# A helical minibinder against an Impact N-terminal domain

The target is an Impact N-terminal domain-containing protein from a bony vertebrate, possibly shown here only in part. Its site combines a helix bearing lysines and hydrophobic side chains with strands and loops that carry aromatic and charged groups.

Target sequence: MLNFDLSEKKDEELPPVYHGNPITDRKSTFQAHLAPVVCLKQVKNILAELYKNKKIASATHNIYAYRIYCEDKQTFLQDCEDDGETAAGGRLLHLMQILNVHNVLVVVSRWYGGILLGPDRFKHINNCARNILVEQNYTNISQNSSKPLGKNKRMRKEKKKAEH

The starting design is a helical minibinder of 87 residues: MSEEEIRDLIIDIAIKEAKEARKKVYEDGLKKLKLTGKELELVKVNGQDGAKAINYTPDKKKIFNEMMATMAALKQLIIRLYGLAAQ

The predicted pose of the binder on its target:
Amino acid sequence: MLNFDLSEKKDEELPPVYHGNPITDRKSTFQAHLAPVVCLKQVKNILAELYKNKKIASATHNIYAYRIYCEDKQTFLQDCEDDGETAAGGRLLHLMQILNVHNVLVVVSRWYGGILLGPDRFKHINNCARNILVEQNYTNISQNSSKPLGKNKRMRKEKKKAEH
Amino acid sequence: MSEEEIRDLIIDIAIKEAKEARKKVYEDGLKKLKLTGKELELVKVNGQDGAKAINYTPDKKKIFNEMMATMAALKQLIIRLYGLAAQ
């Protein structure tokens, strides 16, 4: 069947994987990875591809979340993974829900540096994820790159940097 | 159910079970370690506070090493299973 072949061919193609800029804080390094996905098979294929990279496979945690909109059922297929960083997957999924992004998988790798960061680790995970989602045009923020995203401390008062 | 569907199901179950086993090893290990303030050193890096584990007893060192080795082995199993799922 021709339509059957097209469907299977589409599911077997590996989407591109994008890698964000890593950040390092107190010897821990965080880096997000992003791929477009439209089905669970693509999610599995992307994760397998990421794990071929020895540096990513050796990360202390590879936290991920995905959201896929299924038009035929008018519902979301979504899930998350902590990979040893308790609660991080759920927080990442929640961020993606707040940003209303879908048909995307986000992975955040952390290489633990020997210093416990406490709650700041969640901030870094979410910031890495938000940044790559914006960079890859999954949010309205990136579509309006000329608009300020928020306050800029260095320029708020006319840059009157003038300390006070 | 086709042979291929049965294979995919078995691989999916194995991934799920390996992830649960790895989580349990981690949680059980943390309970046994029960790190206290005497086993943590406060440090500063670029003006930001952190904590670092420094004084394991011999028993806690053994627990930690076994926990880490088991978690690494389970991570490698999970990685292999994702490779099989992608075939």

All structures and statements about binding here come from computation, not from experiment. Each trial makes a substitution in the best design so far, called the reference.

## The target's lysines and binder helix 3

Trial 1 makes A85G in binder helix 4, where the Ala85 backbone hydrogen-bonds to target Lys41. Predicted binding is essentially unchanged, and alanine stays. Glycine keeps the bond, which needs no side chain.

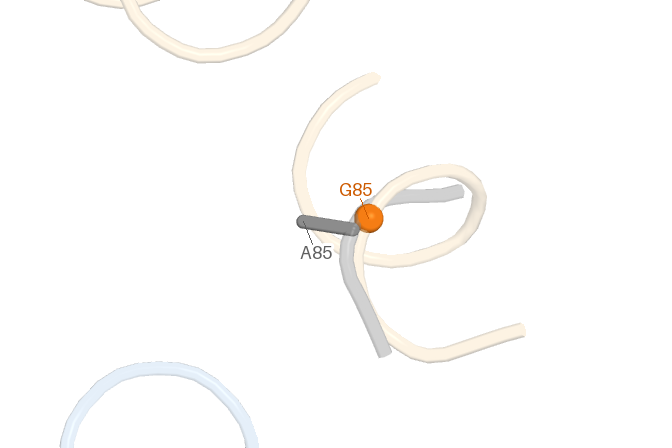
A85G, with no target residue near enough to draw; close-ups show the old side chain gray, the new one orange and target residues blue. Dashes in these pictures mark polar contacts in a single prediction; the discussion ignores those that don't recur across predictions.

Trial 2, A53Q, replaces a helix 3 alanine that has no stable target contact. It is predicted to improve binding and becomes the reference. Gln53 finds no lasting partner either, while the binder shifts and its Val45, Gln48 and Asp49 release target Arg26. These contacts do not explain the gain.

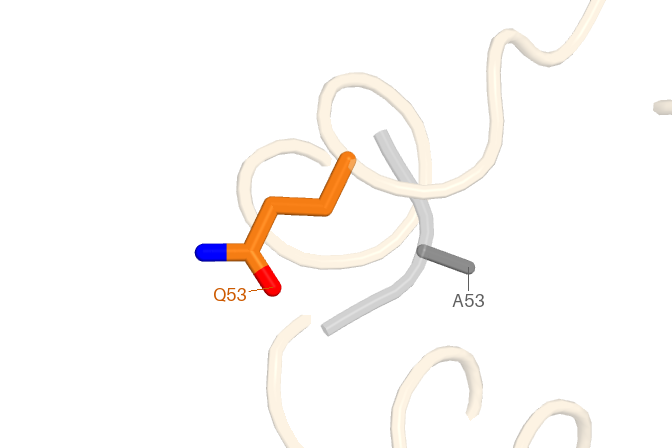
A53Q, with the old binder laid onto the new pose and no target residue within drawing range.

In trial 3, D12E lengthens Asp12 of helix 1, which forms a salt bridge with target Lys44. The substitution is expected to reduce affinity and is dropped. The binder can no longer be placed reliably. Since the charge is conserved, side-chain length or geometry may matter here.

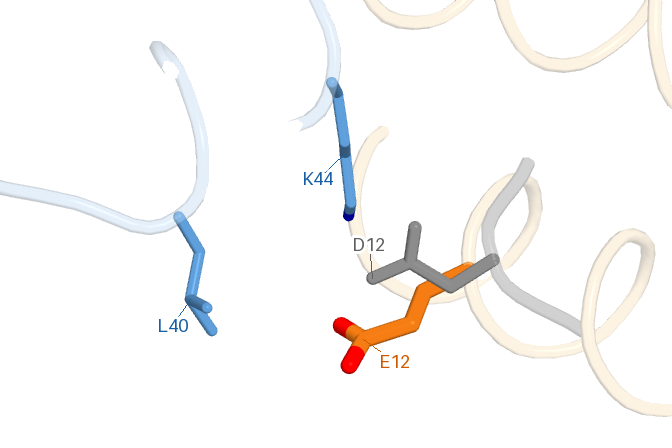
D12E beside target Leu40 and Lys44.

## Binder helices 2 and 1

Trial 4 introduces E41F in helix 2, where Glu41 only grazes target Tyr112. Predicted binding is reduced, so glutamate stays. Phe41 lies against target Thr60, His61, Tyr112 and Leu116, and the binder moves. Accommodating the ring may cost more than its contacts return.

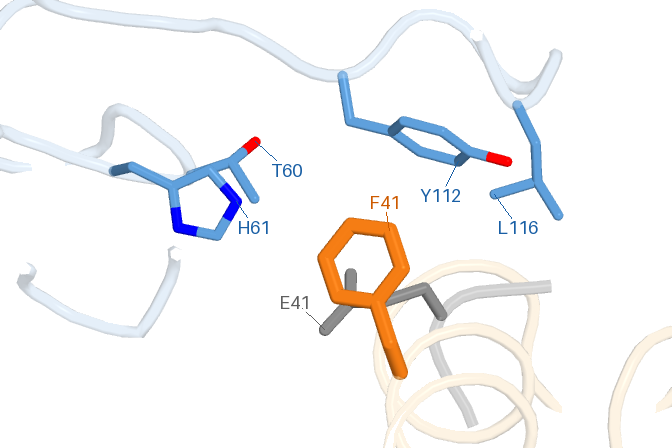
E41F with target Thr60, His61, Tyr112 and Leu116.

Trial 5, L42H, alters the neighboring Leu42, which has no consistent target partner. Predicted binding is about the same, and the reference stands. His42 hydrogen-bonds to target Tyr112 and rests on Leu116; the cost of removing water from a polar ring may offset these contacts.

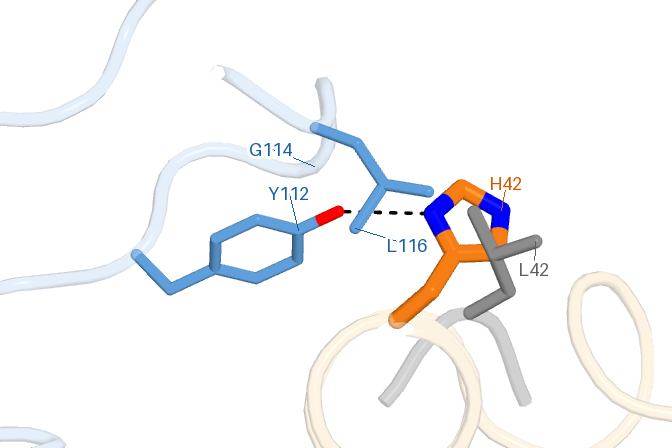
L42H with target Tyr112, Gly114 and Leu116.

Trial 6 makes L9K in helix 1, where Leu9 also lacks a stable target contact. The substitution is expected to enhance affinity greatly and is carried forward. Lys9 gains no lasting contact, but the binder repositions: its Val45 backbone hydrogen-bonds to target Arg121, its Asn46 bonds to the target Gly118 backbone, and its Gln48 meets target Gly84. The benefit therefore appears indirect, arising from how the binder sits.

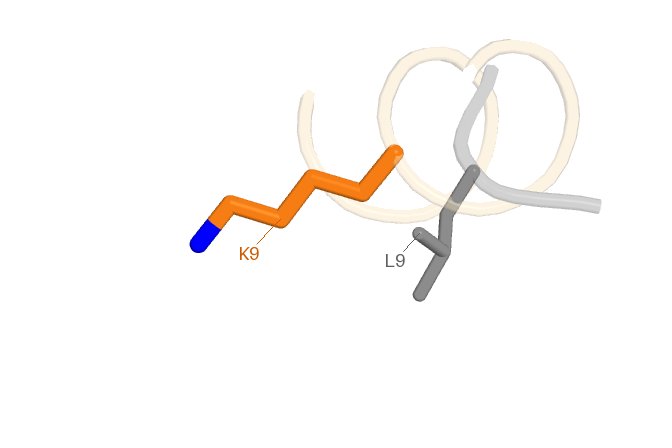
L9K, with no target residue close enough to draw.

In trial 7, V45Q replaces the helix 2 valine whose backbone now bonds to target Arg121. Predicted binding is improved, giving a new reference. Gln45 keeps that bond. Binder Asp49 gains a hydrogen bond to target His61, and binder Lys52 settles against target Tyr112. Meanwhile, binder Asp8 loses a salt bridge to target Lys41, and binder Lys75 loses its packing against target Asp83. Better seating of helix 3 plausibly outweighs these losses.

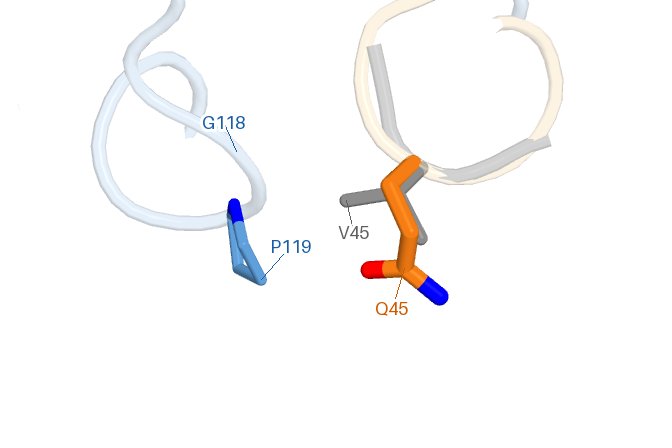
V45Q near target Gly118 and Pro119.

## The target's loops

Trial 8, Q53N, shortens binder Gln53, which in the current reference hydrogen-bonds to target Tyr112 and the Gly114 backbone and lies against Leu116. Predicted binding is little changed, and glutamine remains. Asn53 makes the same contacts, suggesting that either amide can reach this loop.

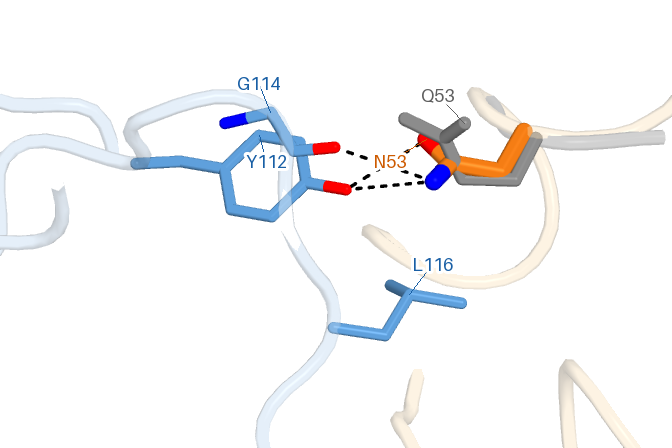
Q53N with target Tyr112, Gly114 and Leu116.

Trial 9 makes R22Y in helix 1, where Arg22 forms a salt bridge with target Asp83. Expected affinity stays level, and arginine is retained. Tyr22 rests on target Gly84, while binder Lys75 moves its hydrogen bond from the backbone of target Ala59 to that of Thr60. The new packing may compensate for the lost ion pair.

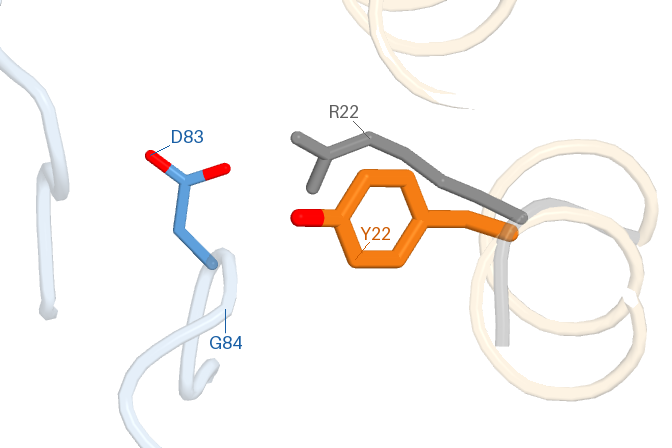
R22Y with target Asp83 and Gly84.

In trial 10, E4R reverses the charge of helix 1 residue Glu4, which lies near the similarly charged target Glu8. Predicted binding is about the same, leaving the reference in place. Arg4 has no regular partner, and the repulsion it removes is probably weak, perhaps screened by water.

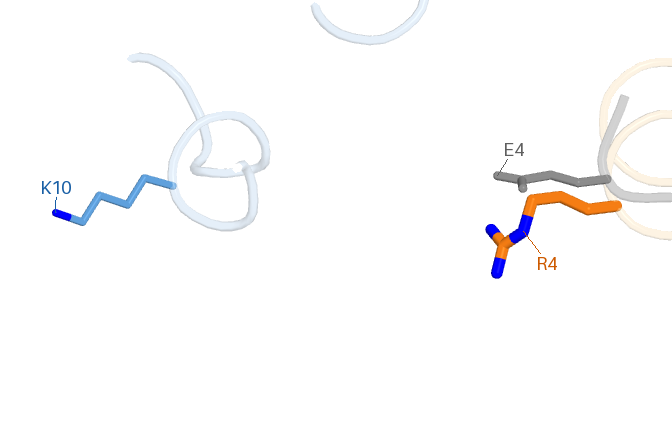
E4R near target Lys10.

Trial 11, G50Y, puts a large ring in helix 3, where Gly50 just brushes target Leu116. It is predicted to impair binding and is discarded. Tyr50 contacts that leucine, and binder Gln48 bonds to the target Gly84 backbone, but binder Asp49 loses its bond to target His61 and binder Lys52 leaves target Tyr112. The added bulk seems to disturb the contacts that arrived with V45Q.

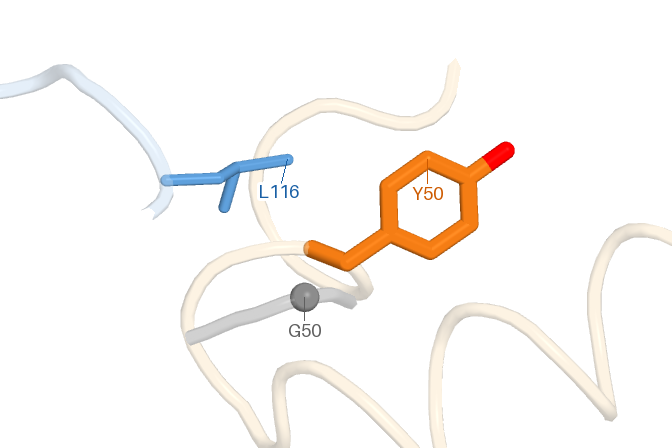
G50Y beside target Leu116.

Trial 12, Q53V, removes the binder amide that bonds to target Tyr112 and Gly114 beside Leu116. Predicted binding is essentially unchanged, and Gln53 stays. Valine keeps only the packing against Leu116. Glutamine, asparagine and valine all share that contact, so it may matter more than the hydrogen bonds.

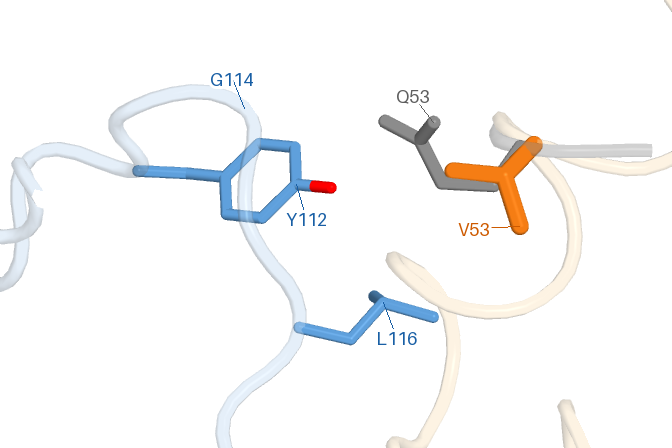
Q53V with target Tyr112, Gly114 and Leu116.

Trial 13 makes K75E in helix 4, where Lys75 pairs with target Asp83 and hydrogen-bonds to the target Ala59 backbone. The substitution is expected to reduce affinity, and lysine is kept. Glu75 loses both interactions and sits near the negative Asp83. Binder Lys52 also leaves target Tyr112, and binder Gln53 loses its bond to target Gly114. Turning attraction into repulsion probably loosens the wider interface.

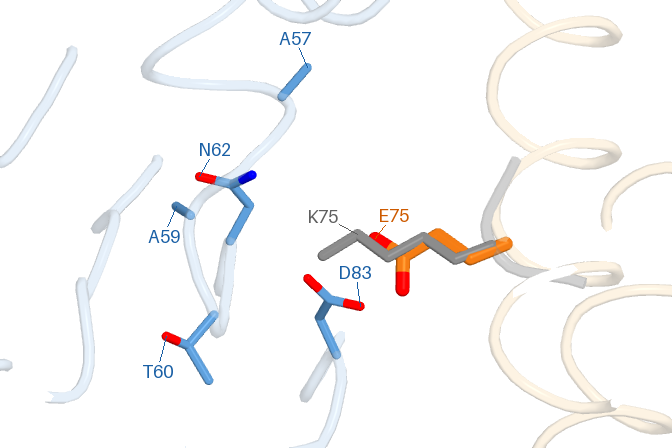
K75E among target Ala57, Ala59, Thr60, Asn62 and Asp83.

## The ends of the binder

Trial 14, R7I, replaces a helix 1 arginine with no persistent target contact. Predicted binding holds level, and the reference is retained. Ile7 also stays unengaged, which probably explains the tolerance.

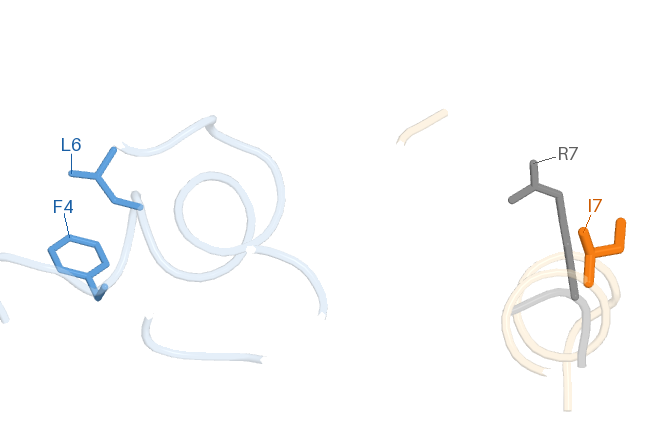
R7I near target Phe4 and Leu6.

In trial 15, L84A trims Leu84 of helix 4, another residue without a stable target partner. Expected affinity is much the same, so leucine remains. Ala84 finds no partner either, suggesting that bulk here contributes little.

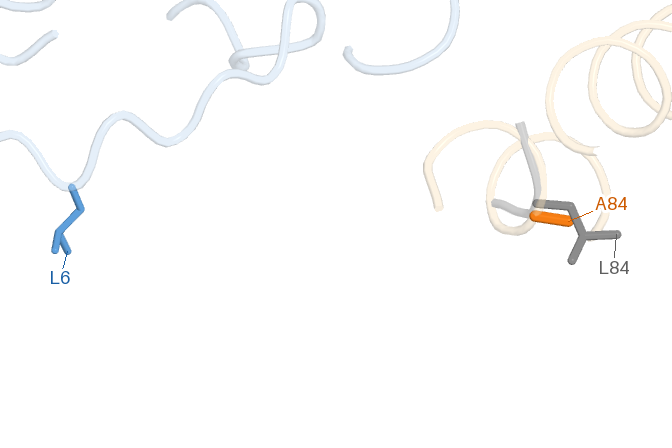
L84A near target Leu6.

Trial 16, E3K, reverses the charge of Glu3, which has no regular target contact at the start of helix 1. Predicted binding is effectively unchanged, and the substitution is set aside. Lys3 remains free, and binder Lys75 regains packing against target Asp83 without evident benefit.

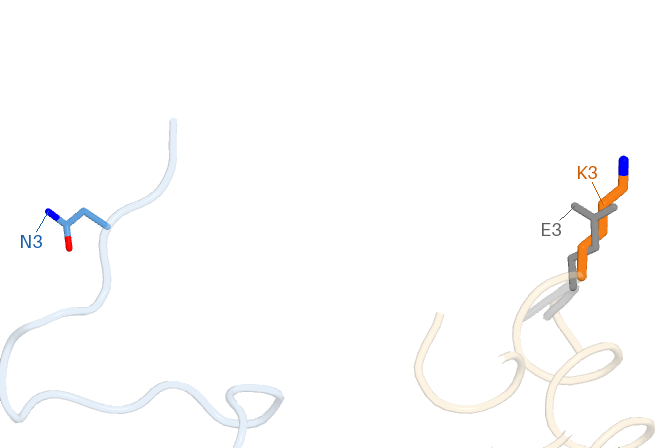
E3K near target Asn3.

Trial 17, E3D, shortens the same unpaired glutamate. Predicted binding is again about the same, and Glu3 stays. Asp3 forms no lasting contact, so neither charge nor length appears important at this position.

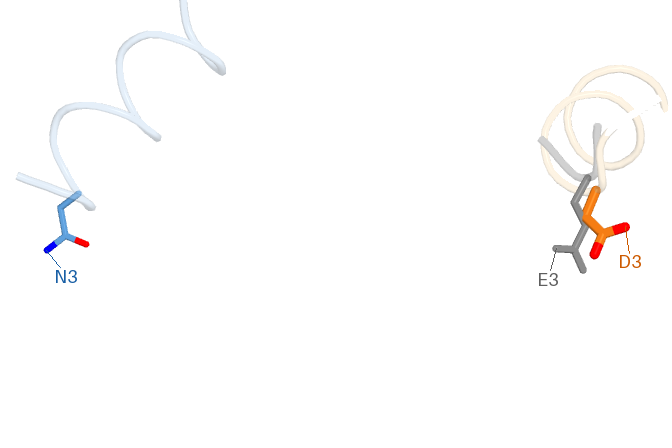
E3D near target Asn3.

## The interface as a whole

The best design is A53Q/L9K/V45Q, with a confidently modelled interface and predicted binding greatly improved over the start.

Final sequence: MSEEEIRDKIIDIAIKEAKEARKKVYEDGLKKLKLTGKELELVKQNGQDGAKQINYTPDKKKIFNEMMATMAALKQLIIRLYGLAAQ

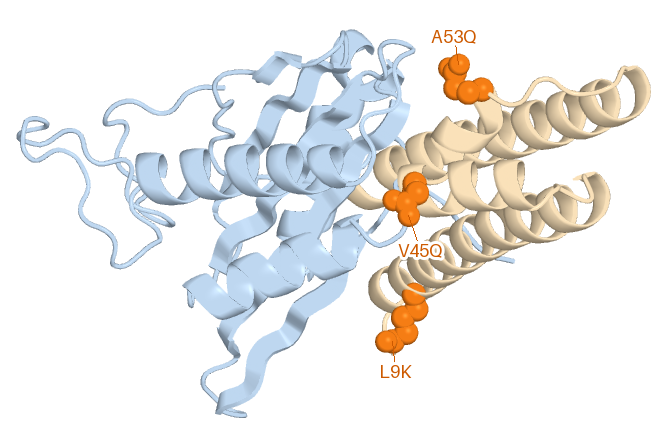
The final complex, with the target pale blue, the binder pale orange and side chains that differ from the start as orange spheres.

The predictions favor complementary charges at two binder positions: lysine at 75, facing target Asp83, and the short aspartate at 12, facing target Lys44. They also favor Lys9 and Gln45, apparently through their effect on the binder's placement. At position 53, glutamine, asparagine and valine serve about equally against target Leu116.

In the final model, binder Ile79 and Tyr82 provide hydrophobic packing around target Tyr51, and binder Lys19 engages target Tyr64 and Glu81, although no trial tests these positions. On helix 3, Asp49 meets target His61 and Arg110, while Lys52 lies against target Tyr112.

The predictions disfavor glutamate at binder positions 12 and 75, phenylalanine at 41 and tyrosine at 50. Both rings add contacts yet reduce predicted binding, so this target appears to reward side chains that preserve the overall fit more than those that simply touch more of its surface.